A patch of strands offers a binder an awkward mix of chemistry. On this target, a surface antigen domain-containing protein from Burkholderiales, small polar side chains lie alongside lysine, arginine and tyrosine, with an acidic loop at the edge. Any partner that covers such a surface displaces water from polar groups and must offer them something in return. Here the partner was a nanobody, mutated in successive rounds, each starting from the best design so far, the parent. All structures and effects on binding were computational predictions, and none was measured.

Target sequence: MKRFLTIMVLLGGVATSVQAQSNLRFLQNTPISKFKGADTELLTKALNQALDTGEDGTPVTWKNNDTGSSGSITPSKDPEGRSNCRKALVKNRHQKLYNATEAVFCKANDKWKLVSN

Starting nanobody: QVQLVESGGGLVQAGGSLRLACIASGRSISGDAMAWFRQAPGKEREFVAAISANGLNTYYGESVKGRFTISRDNAKNTVYLQMNRLKPEDTAVYFCAADFLGGGDPPDPSDYDFWGQGTQVTVSS

Here is the predicted structure of the unmutated complex.
Amino acid sequence: MKRFLTIMVLLGGVATSVQAQSNLRFLQNTPISKFKGADTELLTKALNQALDTGEDGTPVTWKNNDTGSSGSITPSKDPEGRSNCRKALVKNRHQKLYNATEAVFCKANDKWKLVSN
Amino acid sequence: QVQLVESGGGLVQAGGSLRLACIASGRSISGDAMAWFRQAPGKEREFVAAISANGLNTYYGESVKGRFTISRDNAKNTVYLQMNRLKPEDTAVYFCAADFLGGGDPPDPSDYDFWGQGTQVTVSS
Repeated sequence: MKRFLTIMVLLGGVATSVQAQSNLRFLQNTPISKFKGADTELLTKALNQALDTGEDGTPVTWKNNDTGSSGSITPSKDPEGRSNCRKALVKNRHQKLYNATEAVFCKANDKWKLVSN
Repeated sequence: QVQLVESGGGLVQAGGSLRLACIASGRSISGDAMAWFRQAPGKEREFVAAISANGLNTYYGESVKGRFTISRDNAKNTVYLQMNRLKPEDTAVYFCAADFLGGGDPPDPSDYDFWGQGTQVTVSS
């Protein structure tokens, strides 16, 4: 599972580029360490949806009943006011394991790249 | 993770009002969707009200709509339930609940990850 490894491969998957693997490291936590490839695909889709078209303050959720994994991404304004950037509150859940991390993403070449977390 | 503690319950006459508070500790609940449920003796747990993380969307059970108001104060890490025009059938233990991800179905108790111990509300006729 390595074909689209830029921003959208944030977890367990791999990237054709080191950037996609680097982006997954900010989400490494106890729930994410349990995610399977299907979970990573759902997370990446929700992340792109939240950053591309999501309303500030409204979570975009995903769920995989087969694995017991789920999460949400809540977009908000970039704290530095950069027009090509958004902050995301990334919440991950696997069964009874929970984690929340804030991270800032900026769009470059039509792809969201992690800038800081 | 988060501990939810309800307060403000008690005995009140029919037609009266009470305000419940749910105070969270251990972490901020500003990113959670929050709800109140209630359970009378011998009955199933019933949805009362829910409020979205940003406070802009509220939801009410049909039996309390127009009488109860849910609100939140994220600076105090607290959710409130204002209960007006109370009826004997409102007598129950009231529970505060938190939906960690914030996108669940508000009336579905299975979408809430954390629960308080409850506070008793008794409405006498």

Residues are numbered sequentially along each chain, without an antibody numbering scheme, and mutations always refer to the nanobody.

In the starting model, the nanobody's CDR1 met target Lys91 through a backbone hydrogen bond from Gly31 and a salt bridge from Asp32. Its CDR3 residues Phe100, Leu101, Asp113 and Phe114 lay against the target's strands.

## Round 1: Positions 56 and 111

Together, p.Leu56Arg in CDR2 and p.Asp111Glu in CDR3 were predicted to improve binding. Leu56 had made no steady contact, whereas Arg56 formed a salt bridge with target Glu55 and a hydrogen bond to the backbone of target Asp56. A long, positive side chain suits this acidic loop. The nanobody's Gln1 also came to rest on target Tyr98.

Position 111 had no lasting contact before or after, so arginine was the likelier contributor, although it was not tested alone. The double mutant became the parent.

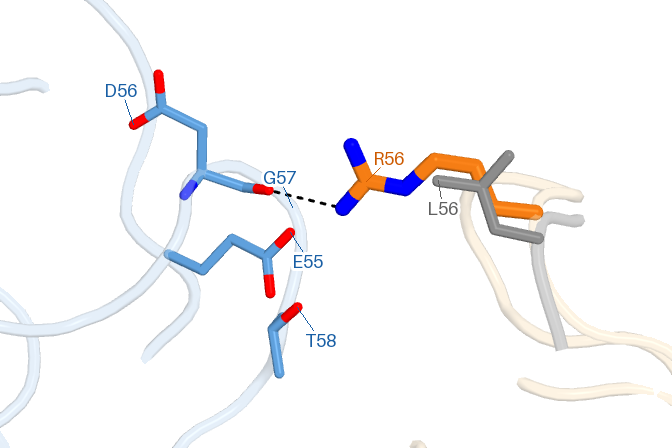
The p.Leu56Arg mutation beside target Glu55, Asp56, Gly57 and Thr58, with the old side chain in gray, the new one in orange and target residues in blue. Only one of the repeated predictions is pictured each time, with dashes for its possible hydrogen bonds; the text follows the consensus of the predictions, so the two can differ.

## Round 2: Position 100

The CDR3 mutation p.Phe100Ser ranked far worse. In the parent, the phenylalanine lay against target Lys91 and Tyr98 and made a backbone hydrogen bond to the lysine. The serine variant could not be placed reliably on the target. An aromatic ring can cover both a lysine's hydrocarbon stem and a tyrosine's ring, and serine was probably too small and polar to substitute.

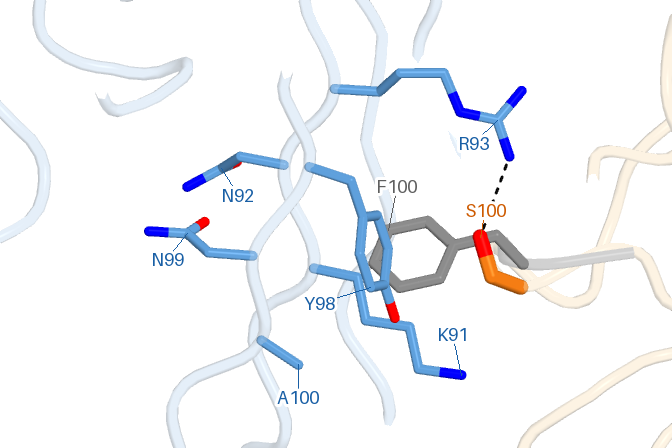
The p.Phe100Ser mutation near target Lys91, Arg93 and Tyr98.

## Round 3: Position 113

With p.Asp113Leu in CDR3, predicted affinity decreased sharply. Aspartate had formed a salt bridge with target Arg93 while hydrogen bonding to, and resting against, target Tyr98. Leucine, similar in size but nonpolar, merely leaned on the arginine.

Elsewhere, nanobody Leu101 gained contact with target Lys91, and nanobody Glu111 paired with target Lys63. These gains apparently could not make up for the missing carboxylate, and the parent was kept.

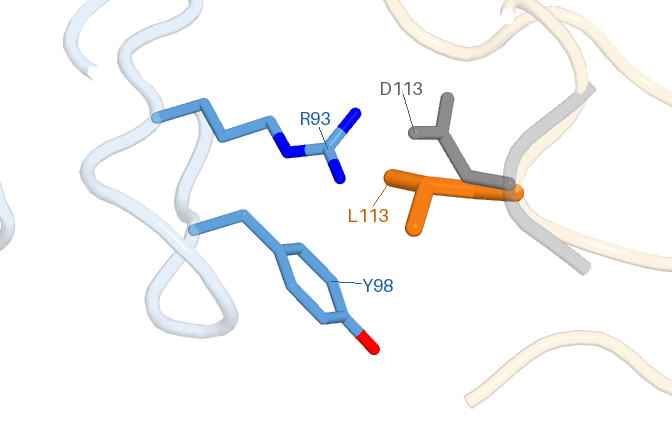
The p.Asp113Leu mutation with target Arg93 and Tyr98.

## Round 4: Positions 100 and 101

The neighbouring CDR3 mutations p.Phe100Leu and p.Leu101Met were predicted to be strongly deleterious. Beside the ring at 100, the parent's Leu101 had covered target Ser70, Gly71 and Ser72, with a backbone hydrogen bond to Ser72. The variant had no dependable pose. Both replacements were hydrophobic, which suggested that shape mattered too, but their effects could not be separated.

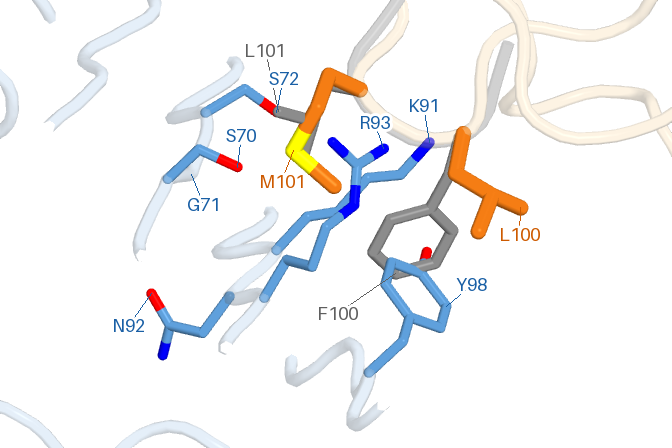
The p.Phe100Leu and p.Leu101Met mutations with target Ser70, Gly71, Ser72, Lys91 and Tyr98.

## Round 5: Positions 31 and 32

In CDR1, the combination of p.Gly31Ala and p.Asp32Ser underperformed in silico. Ala31 kept the backbone hydrogen bond to target Lys91 and added contact with target Thr74, while Ser32 replaced the salt bridge to Lys91 with a hydrogen bond. Nanobody Leu101 gained contact with that lysine, and nanobody Gln1 left target Tyr98.

Giving up the charge pair was a plausible cost, though the alanine may also have played a part. Neither mutation was retained.

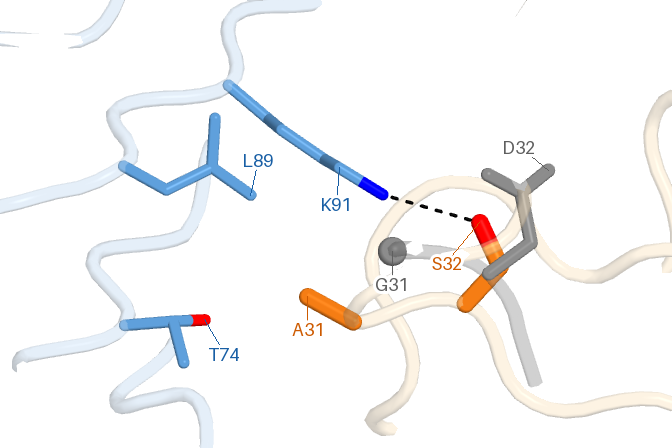
The p.Gly31Ala and p.Asp32Ser mutations near target Thr74, Leu89 and Lys91.

## Round 6: Positions 54 and 101

Pairing p.Asn54Ser in CDR2 with p.Leu101Phe in CDR3 was predicted to impair binding severely. Asn54 had hydrogen bonded to the backbone of target Gly57, and Leu101 had lain over target Ser70 through Ser72. No convincing complex emerged for the variant. Serine may have been too short to reach the loop, or phenylalanine too bulky for the strand, or both.

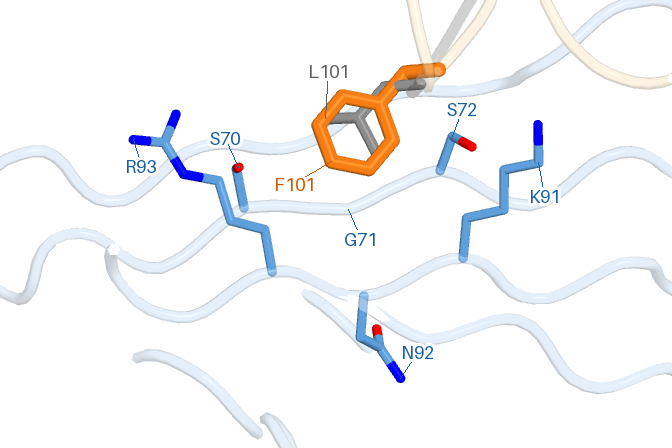
The p.Leu101Phe mutation near target Ser70, Gly71, Ser72 and Lys91.

## Round 7: Position 114

The CDR3 mutation p.Phe114Tyr ranked far below the parent. Phenylalanine had packed against target Tyr98, but tyrosine only grazed it. The two differ by a hydroxyl, which needs both room and a hydrogen-bonding partner, and accommodating it may have shifted the ring. The contacts alone did not explain so large a drop.

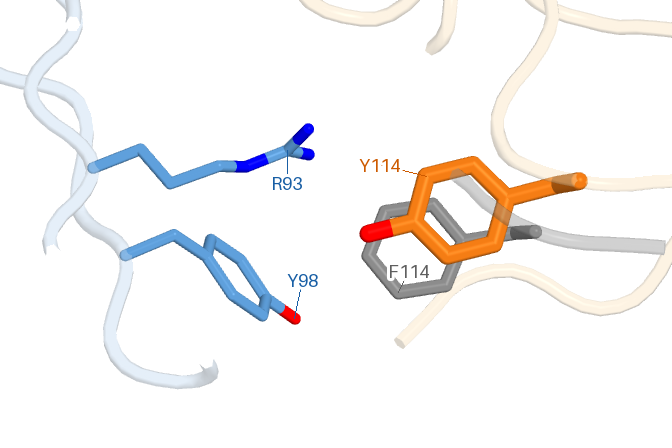
The p.Phe114Tyr mutation with target Arg93 and Tyr98.

## Round 8: Positions 56 and 102

Predicted affinity fell steeply with p.Arg56Leu in CDR2 and p.Gly102Tyr in CDR3. The reversion removed the arginine that had engaged target Glu55 and Asp56, and the tyrosine replaced a glycine that just brushed target Pro59. The resulting pose was uncertain.

The starting design had formed an interface with Leu56, so suspicion also fell on the tyrosine, which could have crowded the site or restricted the loop.

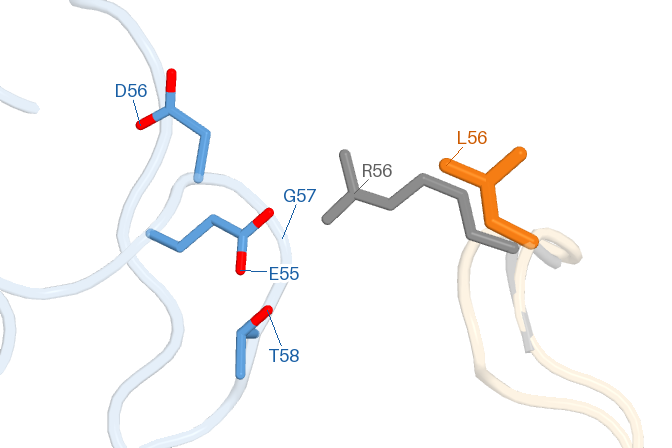
The p.Arg56Leu mutation near target Glu55, Asp56, Gly57 and Thr58, with the variant overlaid on the parent's pose.

## Round 9: Positions 100 and 113

A variant carrying p.Phe100Leu and p.Asp113Glu, both in CDR3, underperformed badly in silico. Each original residue had touched target Tyr98, with the phenylalanine also on target Lys91 and the aspartate on target Arg93. The model could not settle on a placement for the variant. Keeping one position hydrophobic and the other acidic was not enough, though this round could not apportion the loss.

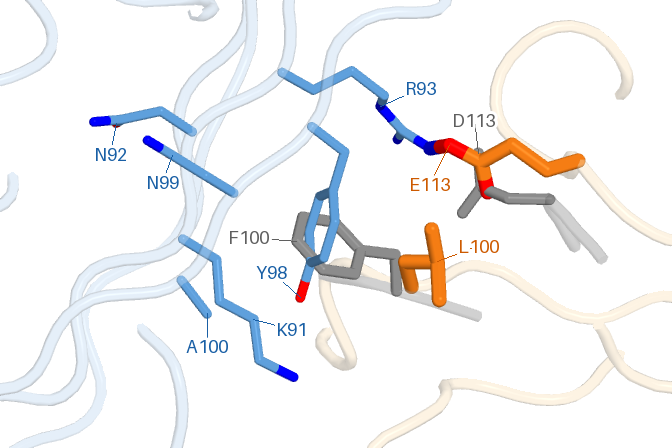
The p.Phe100Leu and p.Asp113Glu mutations near target Lys91, Arg93 and Tyr98.

## Round 10: Position 113

On its own, p.Asp113Val was predicted to be highly deleterious. Valine made only glancing contact with target Arg93 and kept none of the aspartate's interactions with target Tyr98. Like leucine, it offered neither a negative charge nor a side-chain hydrogen bond acceptor, which probably made it a poor neighbour for both.

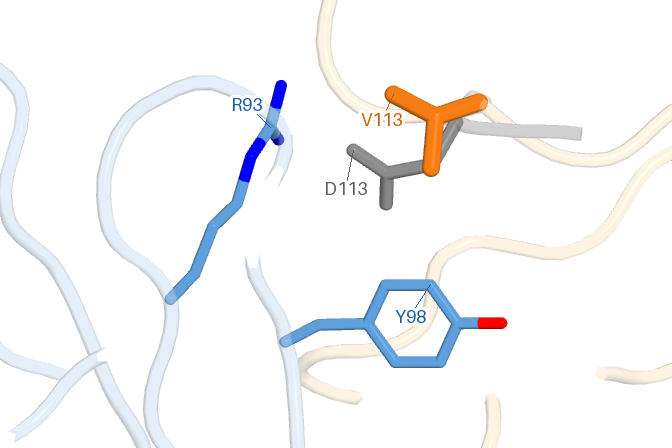
The p.Asp113Val mutation beside target Arg93 and Tyr98.

## Round 11: Position 113

Tested alone, p.Asp113Glu ranked much worse than the parent. Glutamate preserved the salt bridge with target Arg93, yet lost both the hydrogen bond and the packing with target Tyr98. Its extra methylene presumably put the carboxylate where it could no longer serve both partners. Every single substitution here had lost the tyrosine, suggesting that aspartate's length mattered as well as its charge.

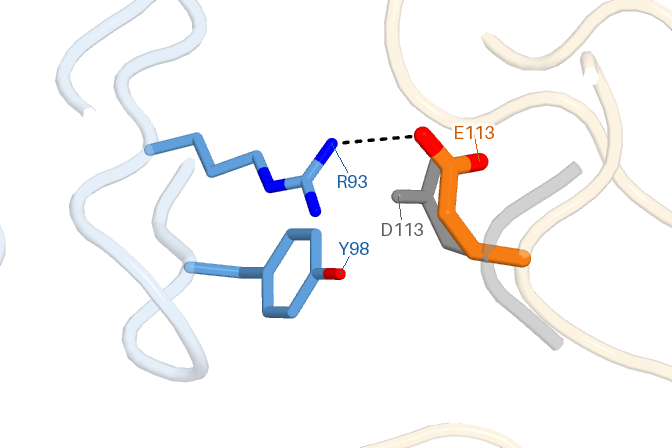
The p.Asp113Glu mutation with target Arg93 and Tyr98.

## Round 12: Positions 56 and 111

Combining p.Arg56Gly in CDR2 with p.Asp111's restoration in CDR3, p.Glu111Asp, decreased predicted affinity. Glycine lost the salt bridge to target Glu55 and the hydrogen bond to the backbone of target Asp56. Position 111 again made no stable contact with either acid. This supported the idea that arginine's reach into the loop was useful, though the two positions had once more changed together. The parent stayed in place.

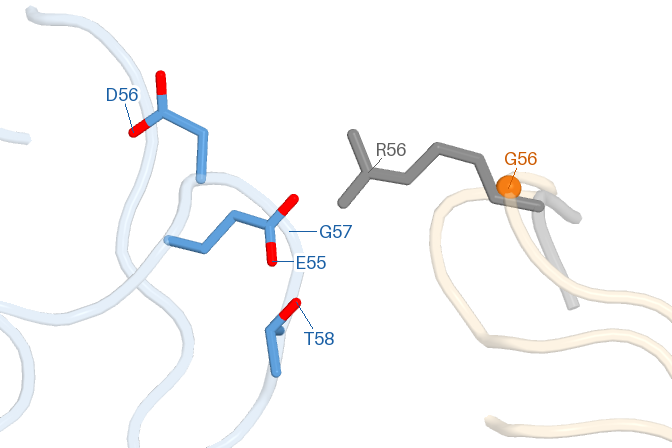
The p.Arg56Gly mutation beside target Glu55, Asp56, Gly57 and Thr58.

## Round 13: Positions 103 and 113

The CDR3 pair p.Gly103Arg and p.Asp113Tyr was predicted to impair binding greatly. Gly103 had only skimmed target Pro59 and Thr61, while Asp113 had linked target Arg93 and Tyr98. The variant gave no trustworthy pose. Earlier rounds made the loss of aspartate a sufficient explanation, so little could be concluded about arginine at 103.

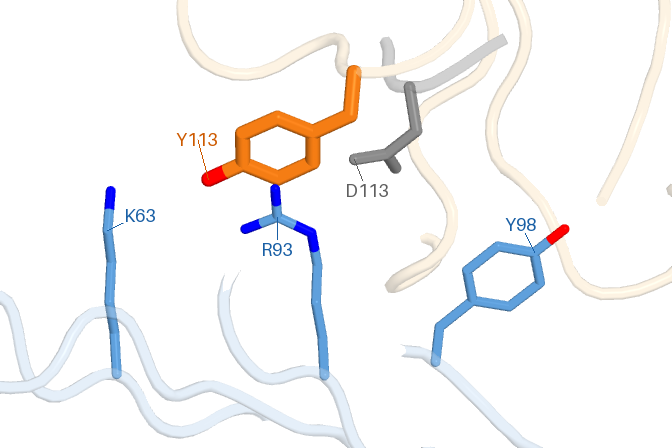
The p.Asp113Tyr mutation near target Lys63, Arg93 and Tyr98.

## Round 14: Positions 100 and 101

With p.Phe100Val and p.Leu101Tyr in CDR3, the design ranked far worse. The mutations removed the ring that had rested on target Lys91 and Tyr98 and introduced one where leucine had covered target Ser70 through Ser72. How this variant would sit remained unresolved. An aromatic residue next door evidently did not stand in for the phenylalanine, and it may have carried a cost of its own.

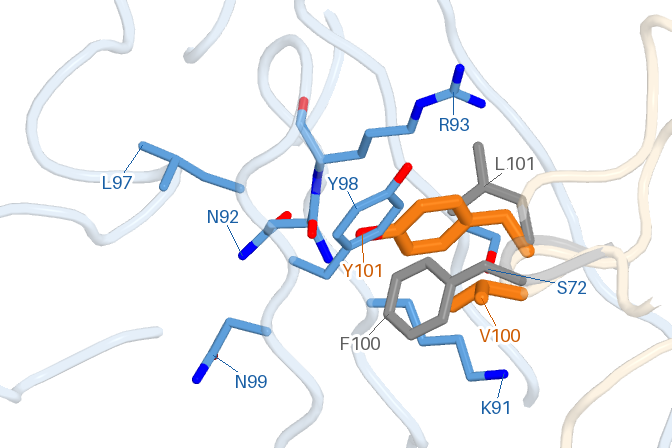
The p.Phe100Val and p.Leu101Tyr mutations near target Ser72, Lys91 and Tyr98, with the variant overlaid on the parent's pose.

## Round 15: Position 100

The single mutation p.Phe100Met caused a large decrease in predicted affinity. The parent's contacts with target Lys91 and Tyr98 gave way to an unreliable pose. Methionine is sizeable and hydrophobic, but it is also flexible and lacks a flat face. Taken with the serine result, this suggested that the site favored the rigid ring itself.

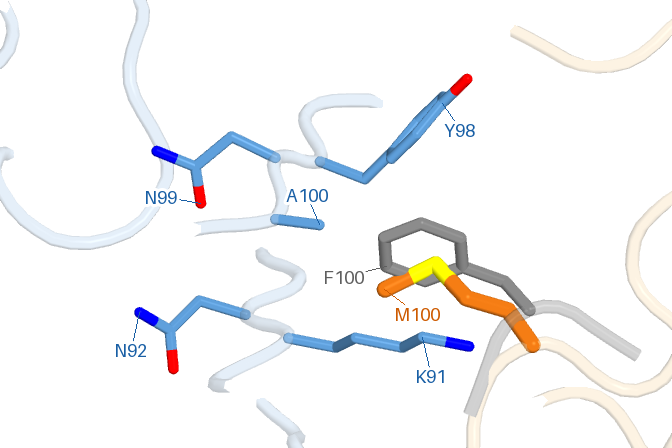
The p.Phe100Met mutation near target Lys91, Tyr98 and Asn99.

## Round 16: Position 102

In CDR3, p.Gly102Asn was predicted to be deleterious. Asparagine packed against target Pro59, which glycine had scarcely reached, so the contacts did not explain the result. The loop may have needed glycine's backbone freedom or small size, a reading also consistent with the tyrosine variant in round 8. The glycine was kept.

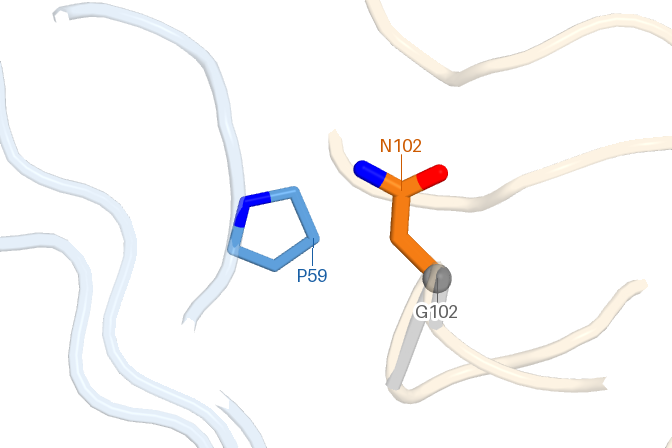
The p.Gly102Asn mutation beside target Pro59.

## Round 17: Position 31

The CDR1 mutation p.Gly31Ser outperformed the parent in silico. Serine kept the backbone hydrogen bond to target Lys91 and added one from its side chain. Nanobody Leu101 also packed against that lysine, and nanobody Arg27 no longer held its positive charge close to it.

A small hydroxyl is a natural partner for a lysine, and reduced repulsion may have helped too. Unlike the alanine in round 5, the serine arrived with the nanobody's Asp32 salt bridge intact. This mutation was carried forward.

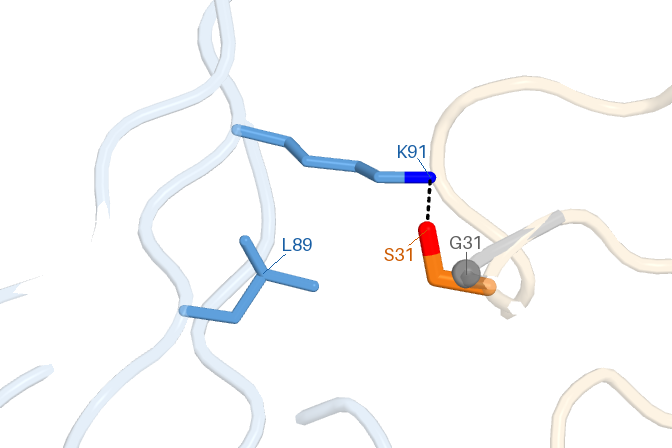
The p.Gly31Ser mutation with target Leu89 and Lys91.

## What this target wants from a binder

The best design overall came from round 17. It carried p.Gly31Ser, p.Leu56Arg and p.Asp111Glu, had a confidently modelled interface, and ranked far better than the start.

Final nanobody: QVQLVESGGGLVQAGGSLRLACIASGRSISSDAMAWFRQAPGKEREFVAAISANGRNTYYGESVKGRFTISRDNAKNTVYLQMNRLKPEDTAVYFCAADFLGGGDPPDPSEYDFWGQGTQVTVSS

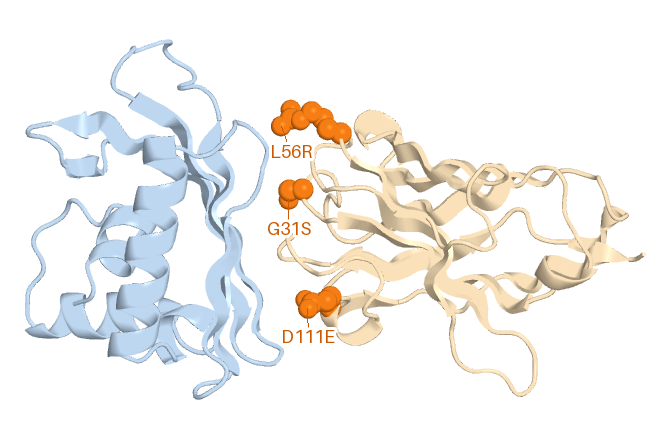
The whole final complex, with the target in pale blue, the nanobody in pale orange and the side chains that differ from the start as orange spheres.

The predictions favored a CDR3 closely fitted to target Lys91, Arg93 and Tyr98. The firmest preferences, each supported by single mutations, were phenylalanine at 100 against the lysine and tyrosine, aspartate at 113 linking the arginine and tyrosine, and phenylalanine at 114 against the tyrosine. Nanobody Leu101 covered target Ser70 through Ser72, though it was never changed alone.

Around that core, the models favored polar partners: nanobody Ser31 and Asp32 for target Lys91, and nanobody Arg56 for the acidic loop at target Glu55 and Asp56. The evidence for Asp32 and Arg56 came from paired mutations, as did that for nanobody Asn54, which bonded to target Gly57. Nanobody Glu111 had no clear interface role.

The predictions argued against removing the ring at nanobody position 100, lengthening or neutralizing the acid at 113, adding a hydroxyl at 114, or enlarging the glycine at 102. They favored preserving the exact shapes in CDR3 and adding well-matched polar contacts from CDR1 and CDR2.